The binder covers a patch of helix and loop on a HicA family toxin from a type II toxin-antitoxin system of Clostridia, where hydrophobic side chains lie among acidic residues, lysines and accessible backbone. All structures and effects described here come from computation rather than experiment.

Target: MGEKLPVISGKDLVKFFLKNGCELKRVKGSHHVILSKFNNQIFVVPVHSNEKIDRGLLKAIIKQSGLDMDQFIDMIKV

Starting nanobody: QVQLQESGGGLVQPGGSLRLSCAASGSVSRIFVTGWYRQPPGKQREWVATIFSRGKTNYADSVKGRFAISRDNAKNTVYLQMNDLKPEDTAVYYCNAIYGGRESWGQGTQVTVSS

Predicted starting complex, target first:
Amino acid sequence: MGEKLPVISGKDLVKFFLKNGCELKRVKGSHHVILSKFNNQIFVVPVHSNEKIDRGLLKAIIKQSGLDMDQFIDMIKV
Amino acid sequence: QVQLQESGGGLVQPGGSLRLSCAASGSVSRIFVTGWYRQPPGKQREWVATIFSRGKTNYADSVKGRFAISRDNAKNTVYLQMNDLKPEDTAVYYCNAIYGGRESWGQGTQVTVSS
Repeated sequence: MGEKLPVISGKDLVKFFLKNGCELKRVKGSHHVILSKFNNQIFVVPVHSNEKIDRGLLKAIIKQSGLDMDQFIDMIKV
Repeated sequence: QVQLQESGGGLVQPGGSLRLSCAASGSVSRIFVTGWYRQPPGKQREWVATIFSRGKTNYADSVKGRFAISRDNAKNTVYLQMNDLKPEDTAVYYCNAIYGGRESWGQGTQVTVSS
């Protein structure tokens, strides 16, 4: 699907969620466990140094967080 | 900065309705997400509903089908229509906004559902 999804590292994706009101519950190895502000569900972001998240995985994480893909794109631009 | 002011709380009998308002002022064009939360007596604050700037909504299971969140962009106000109210809906209701990586909370409005 040709959605204009940014290329982003797990590290920066975690930073994005925390900046926007989500809560880091714990870190277990590379797995950052986050409580979503947007649907009150727990989801995981893998962080491997500055490696970029696979686009399929990114889409899955955004869906799990309760964000609309278009809303995510709007929010990350700022 | 965004300032939020809730209103519309009150005392209502079970089965009744109320509409809460969350009026936003300041840098309102930057708001991406507005949500309603509530804190029942003696309990932790809990999420109720969310509306995104693009119009998508999410609801807690406990309020689905009874509560509706909506927005009037001309008035910079988000509403929570609460129908079929139950004693367990008794709480202080708070409005929250996410804007440009920042967060604002209102002062809260009391909703009491009592027979």

Numbering is sequential along each chain and follows no antibody scheme. Initially, the binder's CDR1 rests on target F38, D74, M75 and V78, while CDR2 reaches from F38 across G66 and L67 to the helix carrying D70, Q71 and D74. CDR3 meets target N20 and K37, and the framework touches K37, N39 and N40. Each round makes substitutions in the parent, meaning the best design so far.

## Round 1: R54→N

R54→N in the binder's CDR2 ranks lower than the starting design. Arginine lies against target D70 and forms a salt bridge with D74, while its backbone hydrogen-bonds to Q71. The shorter, neutral asparagine trades all this for a hydrogen bond to target D68, apparently too little compensation. Binder S53 also loses its backbone bond to Q71.

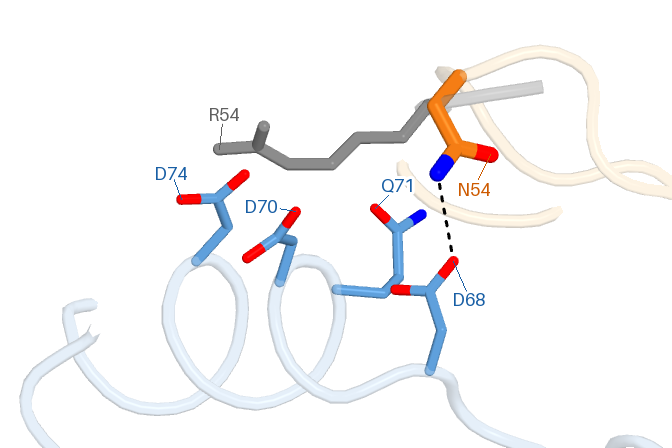
R54→N beside target D68, D70, Q71 and D74, with the old side chain gray, the new one orange and target residues blue. These views use one predicted model apiece and draw its polar contacts as dashes; the text goes by what most predictions agree on, which may be fewer bonds.

## Round 2: F52→W and R54→K

Combining F52→W and R54→K in CDR2 gives a far poorer predicted binder. In the parent, F52 sits against target F38, G66, L67 and Q71. The variant cannot be placed reliably, so there are no new contacts to compare. The larger ring may crowd the site, or lysine may replace arginine poorly.

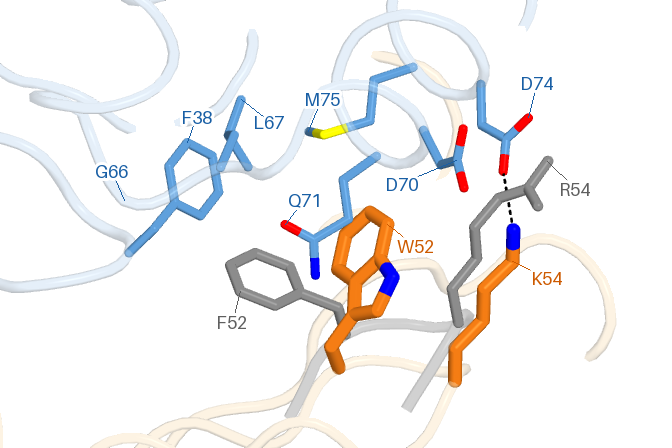
F52→W and R54→K with target F38, G66, L67, D70, Q71, D74 and M75.

## Round 3: S53→T and E103→D

S53→T in CDR2 with E103→D in CDR3 ranks about level with the parent. Threonine keeps serine's side-chain and backbone hydrogen bonds to target Q71, and aspartate keeps the salt bridge to target K37. Both retain the original chemical group, which probably explains the tolerance. The parent stays.

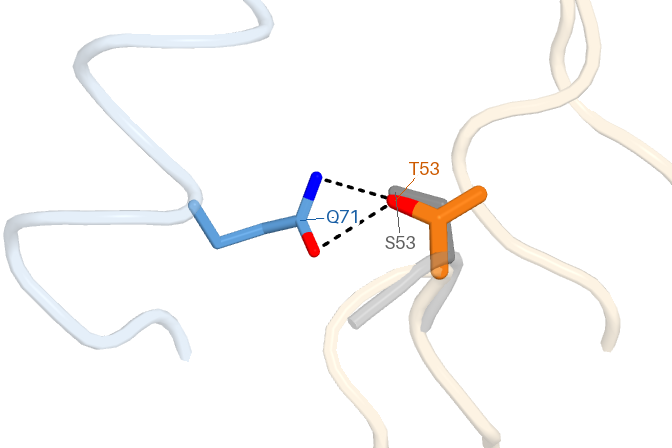
S53→T next to target Q71.

## Round 4: F32→Y and R102→Y

With F32→Y in CDR1 and R102→Y in CDR3, predicted binding is essentially unchanged. Y32 still covers target D74 and M75, though no longer V78. R102 only grazes target K19, and its replacement finds no lasting partner, suggesting a peripheral position. Neither is kept.

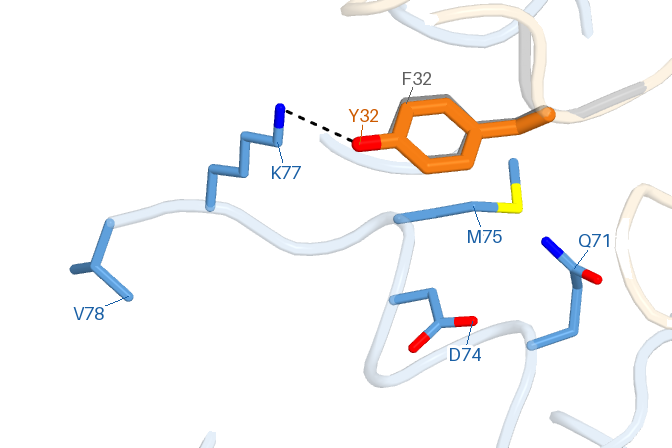
F32→Y with target Q71, D74, M75, K77 and V78.

## Round 5: F52→L

F52→L outperforms the parent in silico and is carried forward. Leucine gives up the ring's contact with target G66 but keeps F38, L67 and Q71. Binder T50 now rests against F38 and binder N58 against N39, while V33 leaves target M75. A smaller hydrophobic side chain may let the rest of CDR2 settle more snugly.

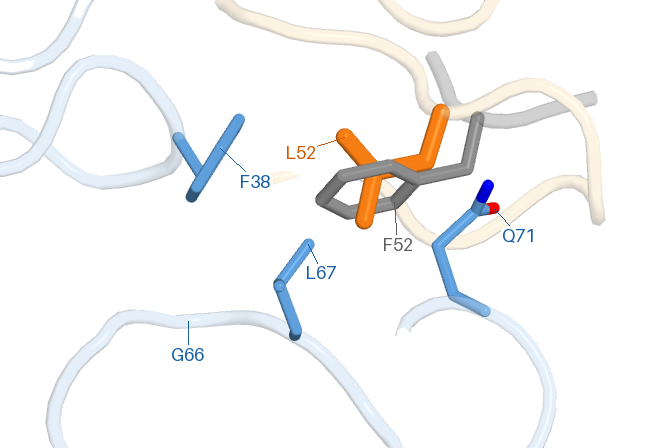
F52→L among target F38, G66, L67 and Q71.

## Round 6: F32→I and L52→S

The pair F32→I and L52→S is computed to be strongly unfavorable. I32 keeps target M75 and makes a backbone bond to Q71, but loses D74 and V78. S52 leaves target F38 and L67 and only brushes D68 and Q71. Binder S53 and R54 lose their backbone bonds to Q71 too. Reduced hydrophobic coverage is a plausible cause, though the cost cannot be divided between the sites.

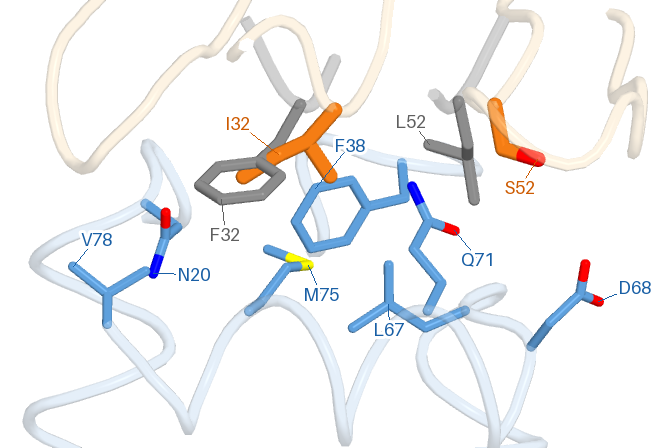
F32→I and L52→S with target F38, L67, D68, Q71, M75 and V78.

## Round 7: F32→W and I98→D

F32→W in CDR1 with I98→D in CDR3 yields a better predicted binder, and both join L52 in the new parent. Tryptophan presents a broader ring to the same target residues, D74, M75 and V78. Aspartate drops isoleucine's contact with target N20 and stays against K37, where its charge may suit, although no salt bridge forms.

Elsewhere, binder R54 adds packing against D74, and N58 and G101 bond to the target backbone at G66 and K19 respectively. Framework Y37 loses a hydrogen bond to target K37. Neither substitution can be credited alone.

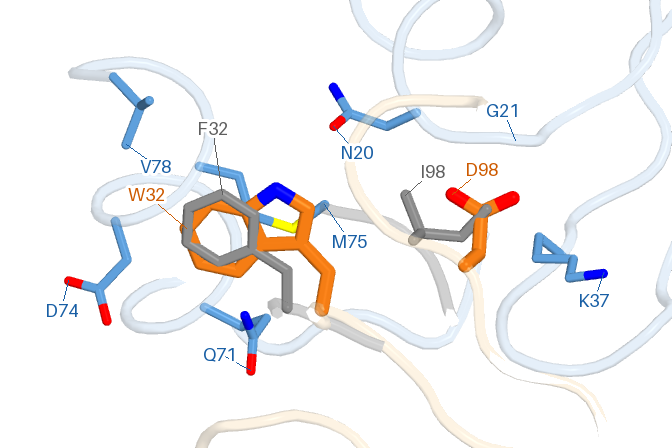
F32→W and I98→D with target N20, G21, K37, Q71, D74, M75 and V78.

## Round 8: N58→I and G101→Q

The variant with N58→I in CDR2 and G101→Q in CDR3 underperforms in silico. Asparagine hydrogen-bonds to the backbone of target F38 and G66, whereas isoleucine can only lie against those residues and N39. Q101 preserves the backbone bond to target K19 and adds side-chain contact. The lost bonds at 58 are the likelier cause, but the two are not tested separately.

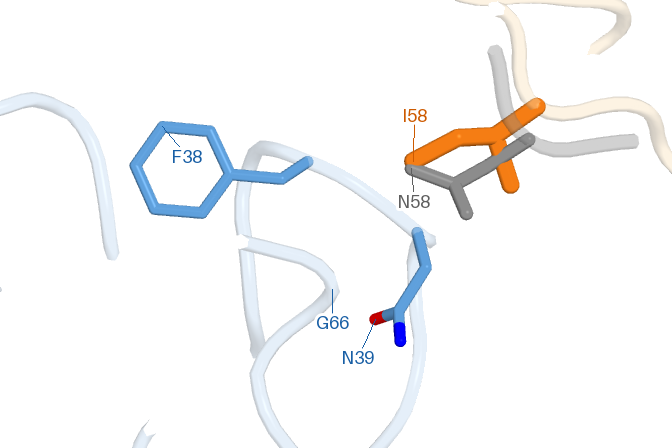
N58→I with target F38, N39 and G66.

## Round 9: R54→E

With R54→E, the design is expected to be a much weaker binder. Glutamate stays in touch with target Q71, but puts a negative charge near D74, where arginine makes a salt bridge. Attraction presumably becomes repulsion. Binder W32 also loses contact with D74, and S53 its backbone bond to Q71.

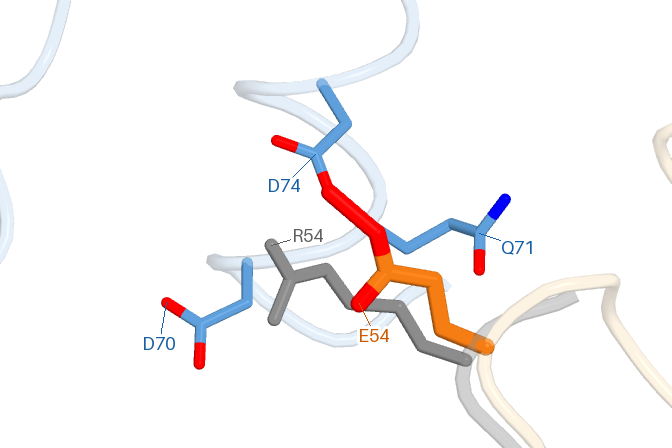
R54→E facing target D70, Q71 and D74.

## Round 10: L52→F

L52→F, restoring the starting residue, ranks far lower than the parent. The ring regains target G66, and binder D98 forms a salt bridge with K37. However, binder T50 stops packing against F38, R54 against D74, and G101 loses its bond to K19. As round 5 suggests, the extra bulk seems to disturb the fit of other residues.

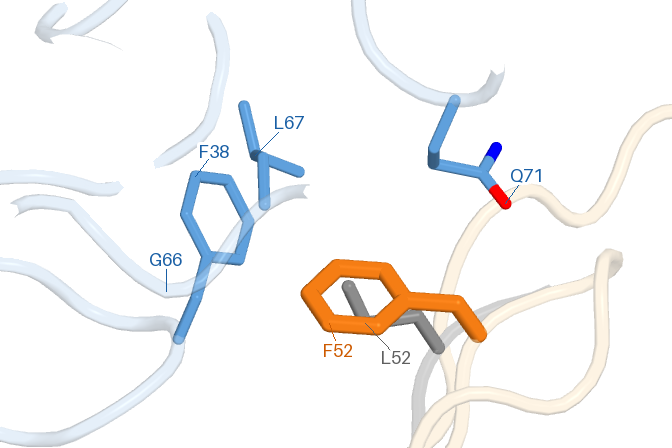
L52→F among target F38, G66, L67 and Q71.

## Round 11: R54→S

R54→S is computed to be highly unfavorable. Serine hydrogen-bonds to target D68 and Q71 but reaches neither D70 nor D74. Binder S53 loses its backbone bond to Q71, and N58 its bond to G66. Since serine is neutral, avoiding repulsion appears insufficient: arginine's reach and positive charge probably matter in themselves.

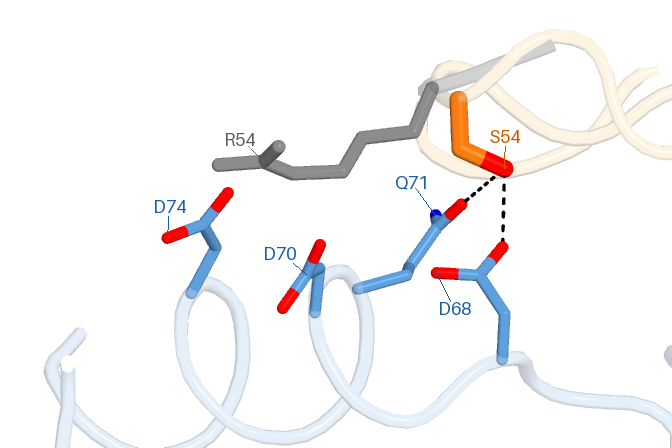
R54→S beside target D68, D70, Q71 and D74.

## Round 12: N58→K

N58→K makes a much poorer predicted binder. Lysine still touches target N39 but forms neither of asparagine's bonds to the backbone of F38 and G66. Binder T50 and S53 each lose a hydrogen bond as well, although R54 gains one to the D70 backbone. This single substitution supports the inference from round 8 that the short amide fits this loop backbone particularly well.

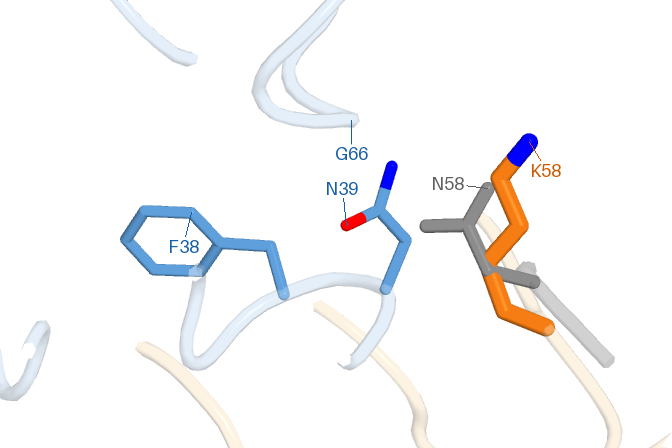
N58→K with target F38, N39 and G66.

## Round 13: T50→Y

T50→Y in CDR2 underperforms by a wide margin in silico. Threonine both nestles against target F38 and hydrogen-bonds to its backbone, while tyrosine contacts K37 instead. Binder W47 and D98 gain polar contacts with K37, but N58 loses its bond to G66. The ring is probably too large for the threonine's place.

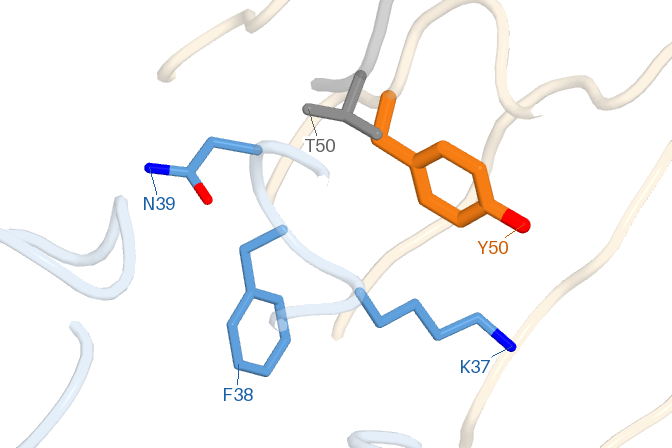
T50→Y near target K37, F38 and N39.

## Round 14: R54→N

R54→N, now in the parent carrying W32, L52 and D98, ranks lower. Asparagine again bonds to target D68, and this time keeps its backbone bond to Q71. Contacts with D70 and D74 still disappear, suggesting that the preference for arginine holds in both backgrounds.

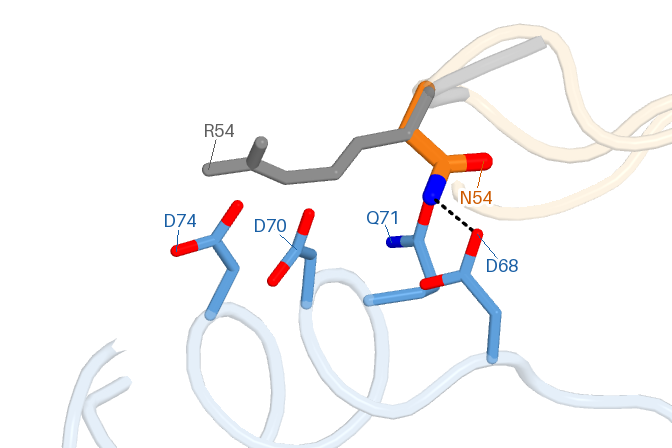
R54→N beside target D68, D70, Q71 and D74.

## Round 15: V33→F and R54→V

V33→F in CDR1 together with R54→V is expected to give a far weaker binder. F33 touches target K37 as well as F38, while binder T50 and L52 lose their packing on F38, perhaps displaced by the ring. V54 contacts target D68 and Q71 but cannot form the D74 salt bridge. Either substitution could account for the drop.

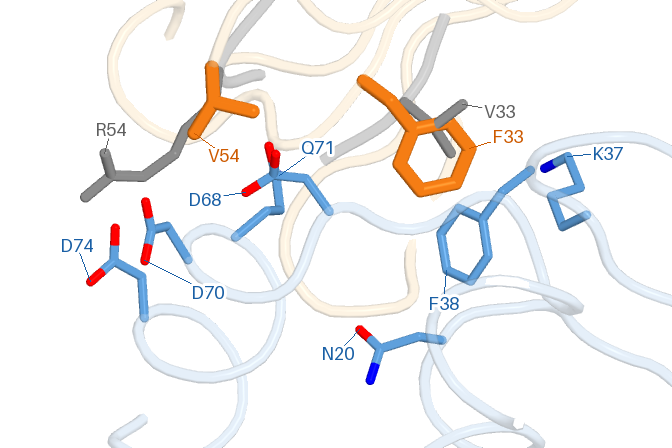
R54→V and V33→F with target K37, F38, D68, D70, Q71 and D74.

## Round 16: R54→D and E103→L

R54→D with E103→L ranks far below the parent. No trustworthy complex emerges, so the explanation rests on the old contacts. Both positions form salt bridges in the parent, with target D74 and K37 respectively. Aspartate would bring like charge to the acidic helix, and leucine cannot pair with lysine.

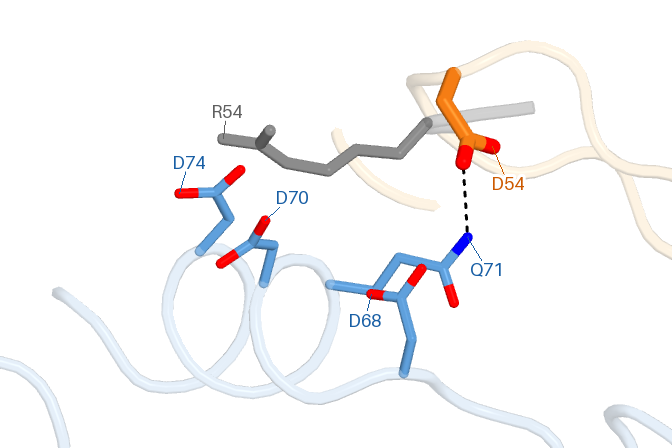
R54→D near target D68, D70, Q71 and D74.

## Round 17: D98→E

D98→E is computed to be roughly neutral. The longer acid keeps target K37 and also reaches N20 and G21, still without a salt bridge. The added contact brings no evident benefit, and D98 stays.

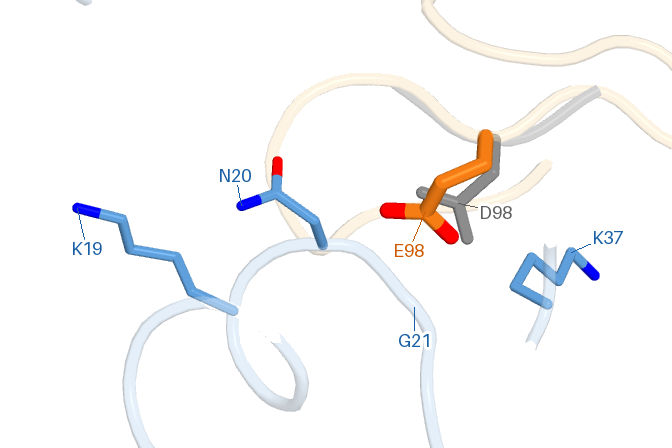
D98→E with target K19, N20, G21 and K37.

## Round 18: L52→F and N58→S

Pairing L52→F with N58→S produces a far poorer predicted binder. Its position on the target is too uncertain to read contacts from. Phenylalanine alone is costly in round 10, and serine may be too short for asparagine's bonds to target F38 and G66, but its share is unknown.

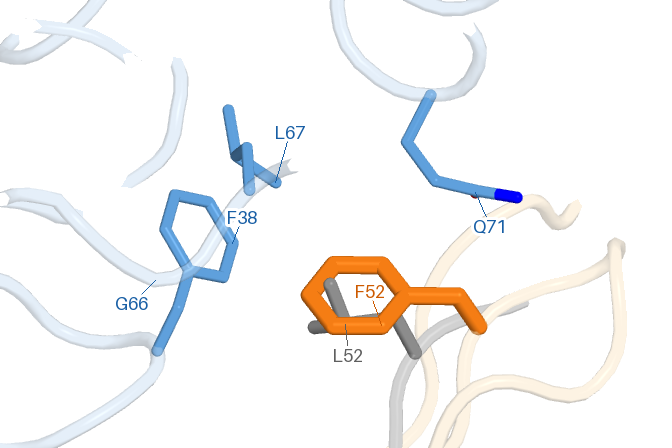
L52→F with target F38, G66, L67 and Q71.

## Round 19: S53→Y

S53→Y performs much like the parent in silico and is not kept. Tyrosine loses the side-chain hydrogen bond to target Q71 but retains the backbone one. Binder W32 gains its own backbone bond to Q71, while R54 loses packing against D74. With round 3, this suggests that the side chain at 53 matters little.

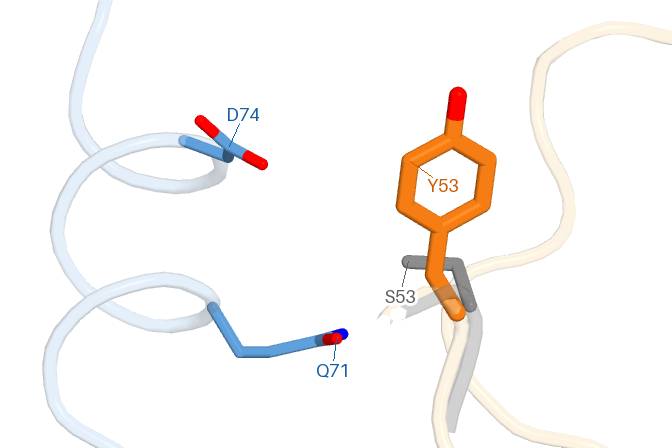
S53→Y beside target Q71 and D74.

## What the target wants

The best design is the parent from round 7, carrying F32→W, F52→L and I98→D. It ranks far higher than the start, and its interface is predicted with confidence.

Final nanobody: QVQLQESGGGLVQPGGSLRLSCAASGSVSRIWVTGWYRQPPGKQREWVATILSRGKTNYADSVKGRFAISRDNAKNTVYLQMNDLKPEDTAVYYCNADYGGRESWGQGTQVTVSS

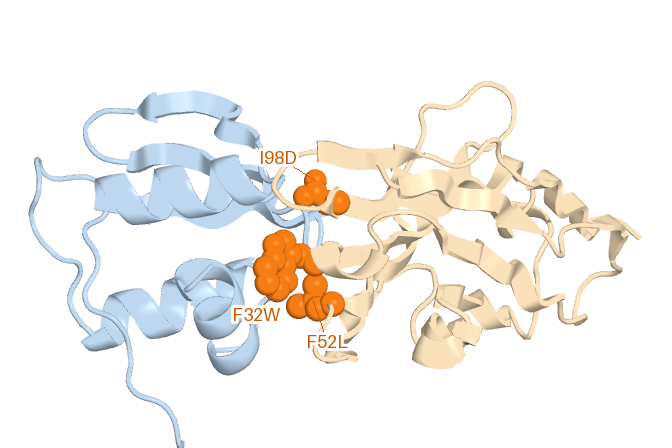
The final complex, with the target pale blue, the binder pale orange and side chains that differ from the start as orange spheres.

The predictions favor an interface carried largely by CDR2. Binder position 54 wants arginine, reaching along target D70 and Q71 to pair with D74. Position 52 wants a medium hydrophobic residue, leucine, against target F38 and L67. Positions 50 and 58 want compact polar side chains, threonine and asparagine, that bond to the target's loop backbone.

Around that core, the predictions favor an aromatic at binder 32 over target D74, M75 and V78, and accept either acid at 98 and 103 near target K37, although that evidence comes mostly from paired substitutions. Binder positions 53 and 102 appear permissive.

The calculations argue against acidic or short neutral residues at 54, large rings at 50 or 52, and replacing the amide at 58. Gaining a contact rarely seems to repay the loss of the D74 salt bridge or a disturbed fit around target F38.